Single edits to a minibinder against an Acidovorax DUF7716 protein

The binder covered a mostly helical surface of a DUF7716 domain-containing protein from unclassified Acidovorax. That surface included an acidic patch, a helix bearing lysine and arginine side chains, and an exposed leucine and tryptophan. Structures and effects on binding were all computed, by predicting each complex and scoring its interface, and none was measured.

Target sequence: MKNTVTFKQAIEDIEENEGWLYCNTTEKPDENSAAFFYKADLELSPAEEKETRDEFKKSGFQPYLTKEDIEDVIFNLEEQVENPTFNEKLKAIRYFHENDAFIEMDK

Starting binder sequence: MPKSKEEIKEELERAKRARKAFKEVLERLVELFEEAKGDPEMQKAVVAIAAFLYDAAKELYPELGLSESLVAELGEILVDMEEEVENQ

Folding the sequences together gives this model.
């Protein structure tokens, strides 16, 4: 559970990360929420993989979105807004998690 | 022959659709399993389907445009279903 970064850092470094983004809250993470990426090891059995994820949950971390989800959100946002700010990305990411849909930005 | 920008975009869009379709299959498996509550033979059949899908996805996920994360999600669903059937 130690090697966490901020949510903002995890998003800014998205290209260097793989797997699920785990957060210490899923109900509206902010830029300072503790987060880390975990890449599944498919050489392990499903039960062994579940044990690892259960340990994250005992430490207060829940799966939020995958790298691929976040990249899709950012790609969609960049089609609507040139050079989006982190706050615009955060809004779009939260919207996707809450609504299972891409945000429509005004203009 | 090198791929054009348009070909790369098309491949990315196909991968996005494949991931979405796979997530919908996972949701359907969970729904079927819950609908089969009280019918152990049907629940076992859903588990067998999920297990088959997991084995196939584990072998084929790169060609299908799926991620390890989605395959692992199916694996966790499978474990949860198996545990529920065992506790009946």
């Amino acid at each position: 559970m130690k090697n966490t970064v901020t949510f903002k850092q995890a998003i800014e470094d998205i290209e260097e990360n793989e797997g699920w983004l785990y957060c210490n809250t899923t109900e509206k993470p902010d830029e300072n929420s503790a987060a880390f990426f975990y890449k599944a090891d498919l050489e392990l059995s499903p039960a062994e993989e579940k044990e690892t994820r259960d340990e994250f949950k005992k430490s207060g971390f829940q799966p939020y979105l995958t790298k691929e989800d976040i990249e899709d959100v950012i790609f969609n946002l960049e089609e609507q807004v040139e050079n989006p700010t982190f706050n615009e990305k955060l809004k779009a990411i939260r919207y996707f998690h809450e609504n299972d849909a891409f945000i429509e930005m005004d203009k | 022959m090198p791929k054009s920008k348009e070909e790369i975009k098309e491949e990315l869009e196909r991968a996005k659709r494949a991931r979405k379709a796979f997530k919908e299959v996972l949701e359907r498996l969970v729904e079927l399993f819950e609908e089969a509550k009280g019918d152990p033979e049907m629940q076992k059949a859903v588990v067998a389907i999920a297990a088959f899908l997991y084995d196939a996805a584990k072998e084929l996920y790169p060609e299908l445009g799926l991620s390890e994360s989605l395959v692992a999600e199916l694996g966790e669903i499978l474990v949860d279903m198996e545990e529920e059937v065992e506790n009946q």

The 88-residue binder set its first helix against the acidic patch, its second against target Leu42 and Pro46, and its third along target Trp20, Leu42 and the helix carrying Lys50 and Arg53. Each candidate made one edit to the reference, meaning the best design so far, initially the starting binder.

The first candidate had phenylalanine in place of Glu76, a third-helix residue that lay against target Lys50 and formed salt bridges with Arg53 and Lys57, close to the like-charged Asp54. The predicted effect was neutral, and the reference stood. The ring packed against target Glu49, Lys50 and Arg53, and binder Glu73 paired with Arg53, but binder Lys58 lost its hold on target Leu42. Gains and losses may have cancelled.

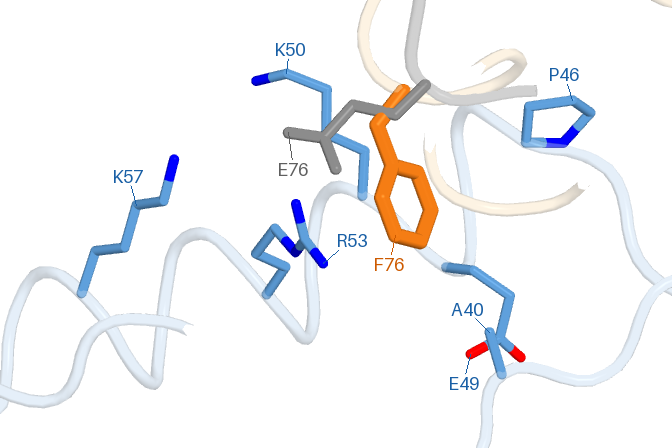
Phenylalanine (orange) in place of binder Glu76 (gray), with target residues in blue, including Glu49, Lys50, Arg53 and Lys57. Each close-up shows one of several predicted models, with close polar atoms joined by dashes; some don't hold up in repeat predictions, and the text doesn't count them.

Valine was tried in place of Ser69, which rested against target Trp20 from the third helix. This candidate was inferior by the score and was dropped. Its complex could not be modelled with confidence, so no new contacts were available to explain the result.

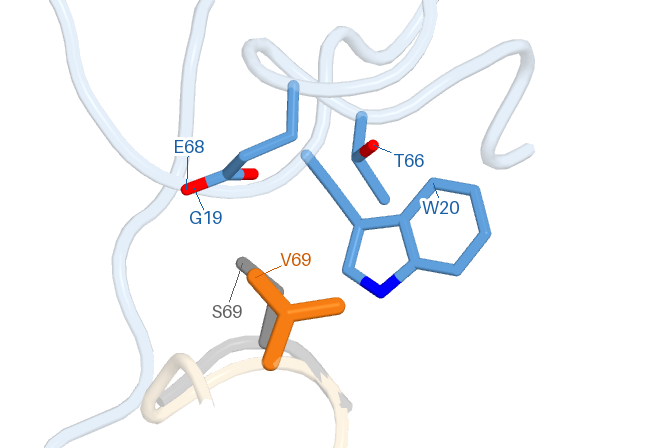
Valine in place of binder Ser69, near target Gly19, Trp20 and Thr66.

Phenylalanine in place of Val71 altered a third-helix contact with target Leu42. The predicted effect was strongly negative, and no reliable binding arrangement emerged. Binder Lys58, Tyr61 and Glu68 also surrounded that leucine, so there may have been too little room for a ring.

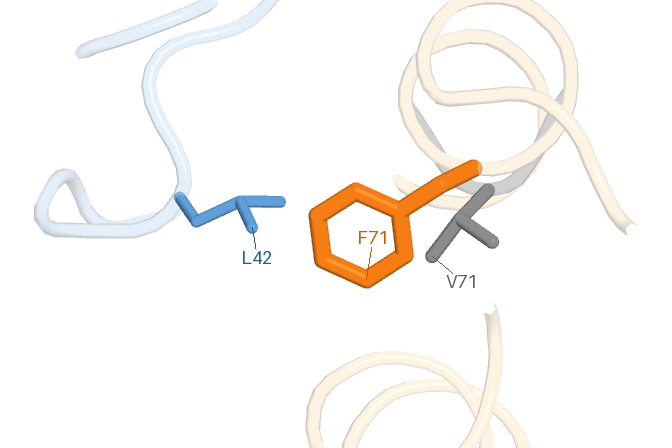
Phenylalanine in place of binder Val71, beside target Leu42.

On the first helix, phenylalanine went in place of Lys16, which only grazed target Asp72. The candidate was superior by the score and became the reference. Phe16 packed against target Asp72 and Phe102, suggesting that an aromatic ring made use of nonpolar surface that the flexible lysine had left uncovered.

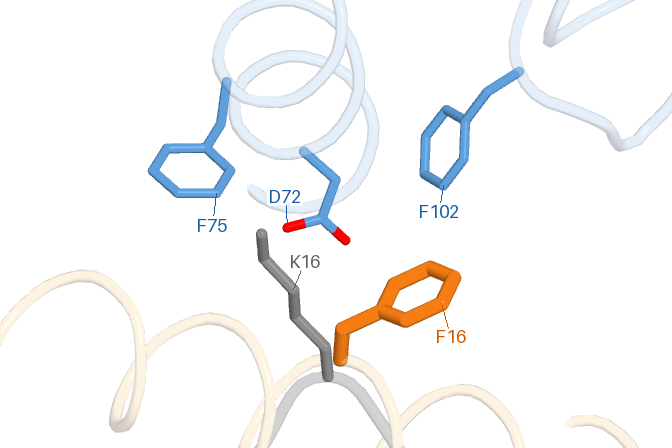
Phenylalanine in place of binder Lys16, with target Asp72, Phe75 and Phe102.

With Phe16 carried forward, the next candidate had tyrosine in place of Ser69, the neighbor of target Trp20. The predicted effect was negative. Tyrosine still touched Trp20 but found no further partner, and a salt bridge between binder Lys9 and target Glu79 disappeared. Accommodating the ring may have shifted the binder.

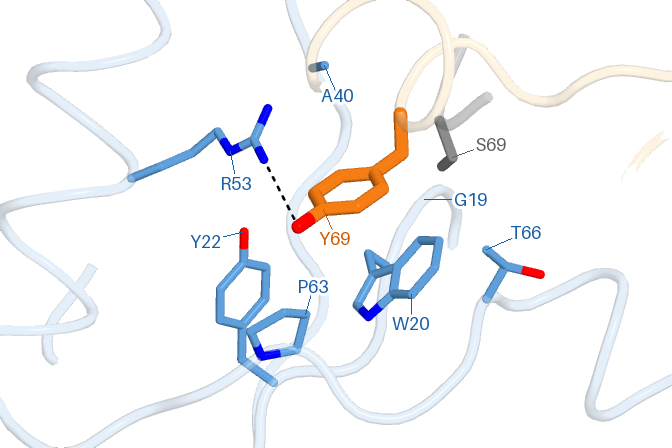
Tyrosine in place of binder Ser69, near target Trp20, Tyr22 and Pro63.

Valine in place of Ser69 was then tested on the Phe16 reference, again at the contact with target Trp20. It proved inferior by the score. Valine touched target Gly19, Trp20 and Thr66, but binder Glu68 lost its salt bridge with target Lys39, and binder Phe16 left target Asp72. The added nonpolar contact apparently did not make up for these changes.

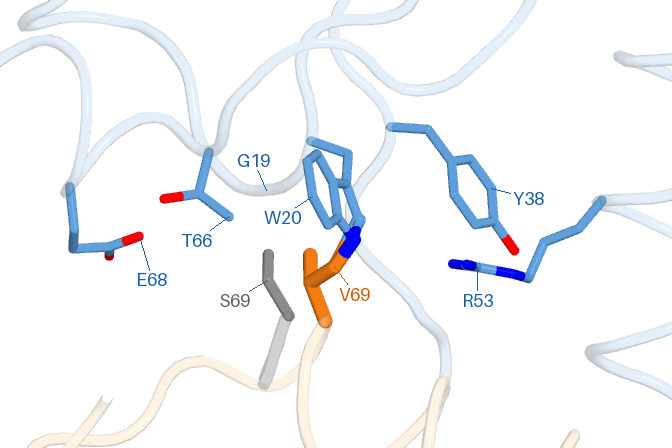
Valine in place of binder Ser69, with target Gly19, Trp20, Tyr38 and Thr66.

Another candidate put tyrosine in place of binder Glu68, a third-helix residue that leaned on target Lys39 and Leu42 and formed a salt bridge with the lysine. It was far inferior by the score, and its placement on the target was uncertain. Loss of the charge pair and extra bulk beside Leu42 could both have contributed.

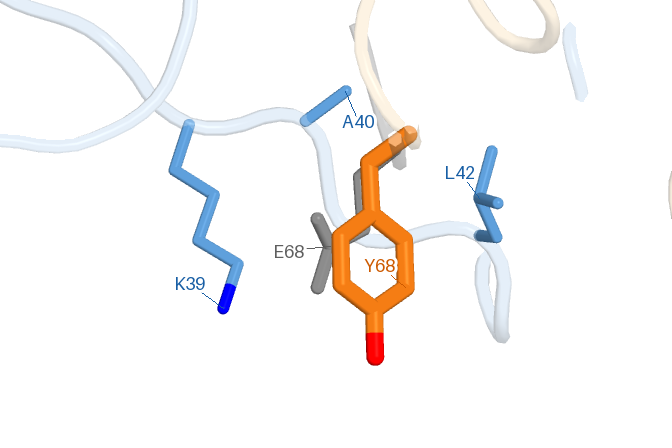
Tyrosine in place of binder Glu68, near target Lys39, Ala40 and Leu42.

Glutamine in place of Glu76 removed the charge that had paired with target Arg53 and Lys57 while keeping a similar shape. The score was essentially unchanged, and the edit was not kept. Glutamine hydrogen-bonded to the backbone of target Pro46 and lay against Lys50 and Arg53, while binder Glu73 took up a salt bridge with Arg53. The charge at position 76 thus seemed dispensable.

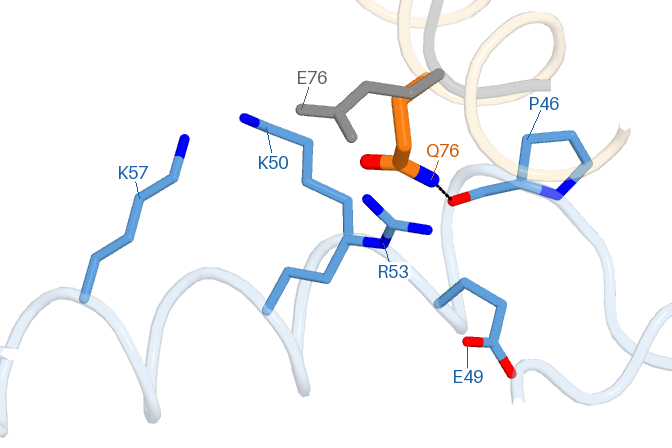
Glutamine in place of binder Glu76, with target Pro46, Lys50, Arg53 and Lys57.

Glutamate in place of Lys23 reversed a first-helix charge that had formed a salt bridge with target Asp69. The predicted effect was negligible, and the lysine stayed. The edit left two acidic groups close together, so the contacts did not explain this tolerance, although water may screen such a pair if it is exposed.

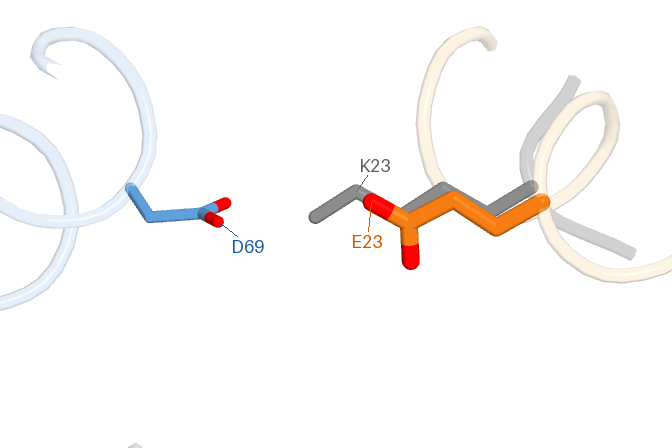
Glutamate in place of binder Lys23, beside target Asp69.

Phenylalanine in place of Ser69 brought a nonpolar ring to the contact with target Trp20. By the score, this candidate was inferior. The ring reached target Trp20, Tyr22, Arg53 and Pro63, but binder Lys9, Phe16 and Arg19 lost their packing against target Phe75, Asp72 and Glu68, respectively. A broader local contact seemed to come at the expense of the first helix.

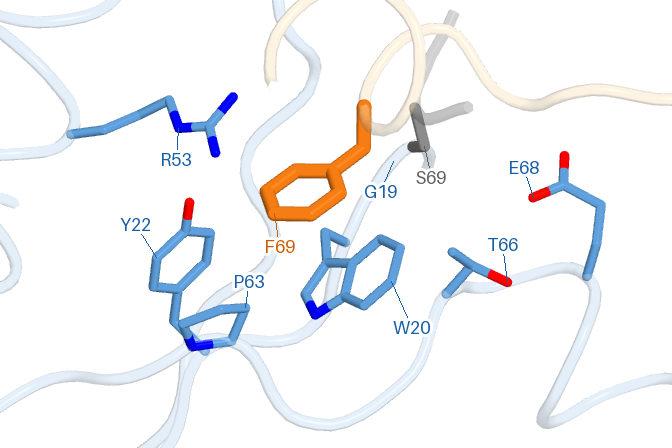
Phenylalanine in place of binder Ser69, with target Trp20, Tyr22, Arg53 and Pro63.

Further along the third helix, tyrosine was introduced in place of Val79, which sat against target Pro46, Ala47 and Lys50. The edit had a large negative predicted effect and yielded no trustworthy model of the complex. The two helices probably approached too closely here to admit a long aromatic side chain.

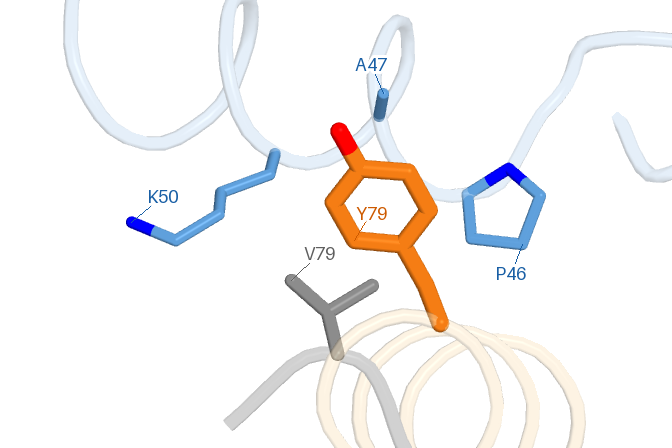
Tyrosine in place of binder Val79, near target Pro46, Ala47 and Lys50.

Lysine in place of binder Glu68 reversed the charge of the residue that paired with target Lys39 and touched Leu42. The result was inferior by the score. The new lysine kept the Leu42 contact but put a positive charge near Lys39, and the bridge from binder Lys9 to target Glu79 was also lost. Together with the tyrosine result, this suggested a preference for an acid here.

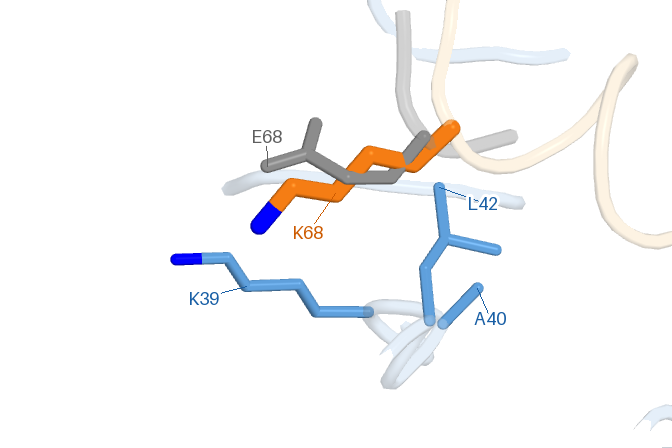
Lysine in place of binder Glu68, with target Lys39, Ala40 and Leu42.

The next edit was phenylalanine in place of Glu73, a third-helix residue in only marginal contact with target Trp20. Its predicted effect was negative. The ring found no stable partner, and although binder Ile8 gained contact with target Phe75, binder Phe16 and Glu68 each lost some packing. The edit may have traded a useful acid near target Arg53 for an unburied nonpolar group.

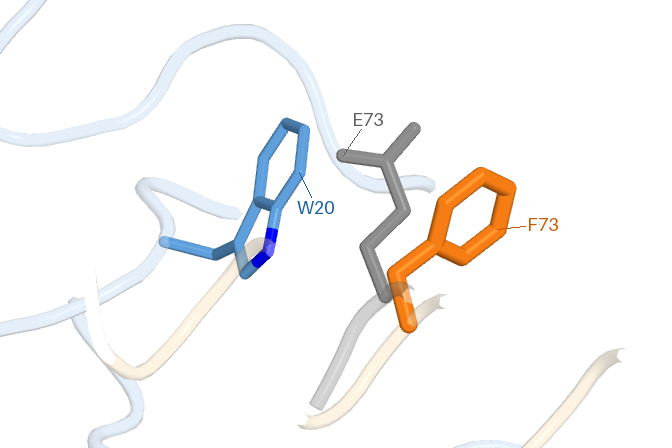
Phenylalanine in place of binder Glu73, near target Trp20.

In the second helix, valine was put in place of Pro62, which had no consistent contact with the target. The candidate scored about level with the reference and was not adopted. Valine likewise stayed clear of the target, which probably explained the indifference.

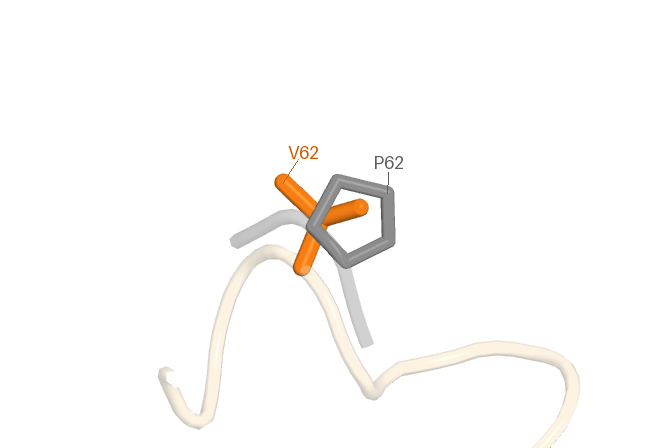
Valine in place of binder Pro62, with no target residue close enough to be drawn.

Arginine in place of Gly75 added a long, charged side chain where the third helix just brushed target Pro46. This candidate was far inferior by the score, and the prediction did not settle on a convincing complex. Glycine, having no side chain, probably allowed a close approach that arginine obstructed.

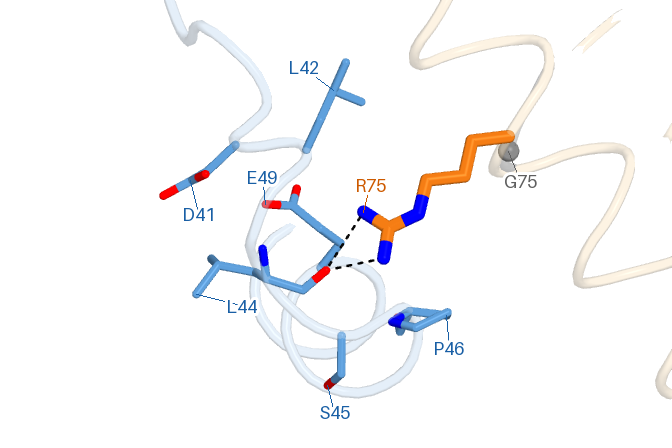
Arginine in place of binder Gly75, near target Leu42, Leu44, Pro46 and Glu49.

Isoleucine in place of Glu76 put a branched, nonpolar side chain where the acid had touched target Lys50 and paired with Arg53 and Lys57. The predicted effect was strongly positive, and this candidate became the reference. Ile76 packed against target Glu49, Lys50 and Arg53, while binder Glu73 formed a salt bridge with Arg53. Charged side chains have hydrocarbon stems, and isoleucine may have fitted these especially well. Phenylalanine had touched the same residues without benefit on the starting binder, however, so those contacts alone did not explain the gain. One possibly relevant difference was that isoleucine preserved the hold of binder Lys58 on target Leu42.

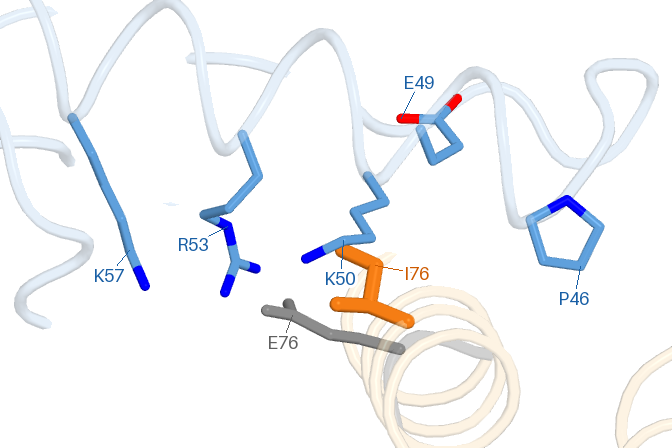
Isoleucine in place of binder Glu76, with target Glu49, Lys50, Arg53 and Lys57.

On the reference carrying Phe16 and Ile76, aspartate was tried in place of Ser69, which still lay against target Trp20. The candidate was superior by the score and took over as the reference. Asp69 kept that contact, added target Gly19 and Lys39, formed a salt bridge with the lysine and hydrogen-bonded to the backbone of Ala40. Binder Glu68 also regained its packing against target Lys39. These polar bonds, which valine and the aromatic residues had not made, plausibly outweighed the nearby like charge of the target's own Glu68.

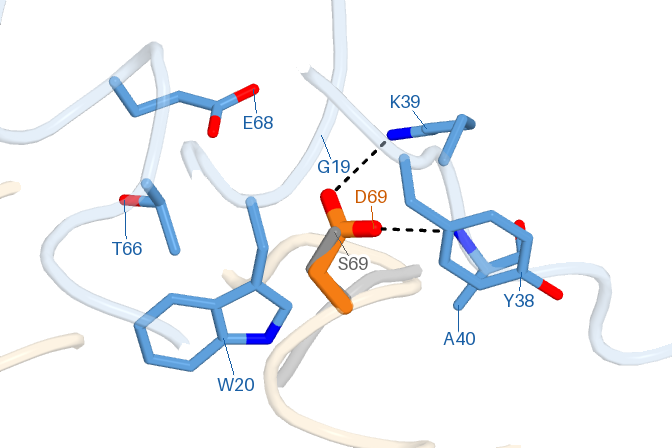
Aspartate in place of binder Ser69, with target Gly19, Trp20, Lys39, Ala40 and Glu68.

Glutamate in place of Asp80 lengthened a third-helix acid that formed a salt bridge with target Lys50. The predicted effect was neutral, so aspartate was retained. Glu80 rested against Lys50 while binder Glu83 supplied the salt bridge, an exchange that probably left the lysine similarly satisfied.

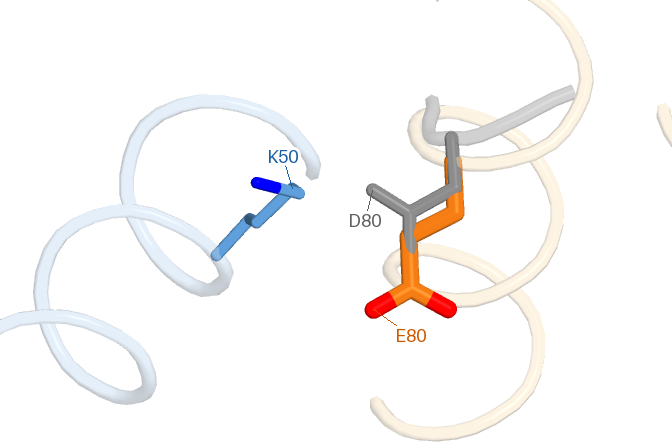
Glutamate in place of binder Asp80, beside target Lys50.

The best design overall combined phenylalanine in place of Lys16, aspartate in place of Ser69 and isoleucine in place of Glu76. It was far superior to the starting binder by the score, and its interface was predicted with confidence.

Final binder sequence: MPKSKEEIKEELERAFRARKAFKEVLERLVELFEEAKGDPEMQKAVVAIAAFLYDAAKELYPELGLSEDLVAELGIILVDMEEEVENQ

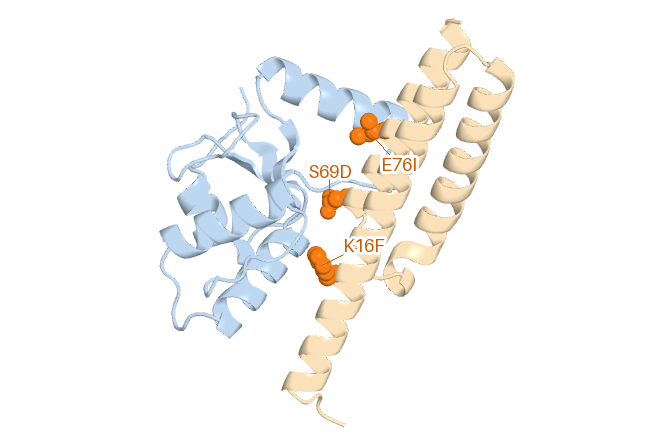
The final complex, with the target in pale blue, the binder in pale orange, and binder Phe16, Asp69 and Ile76 as orange spheres.

On the binder's first helix, the predictions favored an aromatic ring at position 16, which in the final model lay against target Phe96 and Phe102. Around it, binder Lys9, Arg19, Lys20 and Lys23 paired with target acids, although only Lys23 was tested, and it tolerated charge reversal. On the third helix, they favored glutamate at 68 and a short acid at 69, both facing target Lys39, and a branched nonpolar residue at 76 against target Glu49, Lys50 and Arg53. Acids at binder positions 73 and 80 complemented the charges of that arginine and lysine.

The predictions also favored keeping binder Val71, Gly75 and Val79 small where the third helix passed target Leu42 and Pro46, since a bulky replacement at any of them was strongly unfavorable. Other things to avoid were tyrosine or a positive charge at 68, valine or an aromatic ring at 69, and phenylalanine at 73. Overall, the modelled target preferred a closely seated helix with compact nonpolar side chains, flanked by acids within reach of the target's basic residues.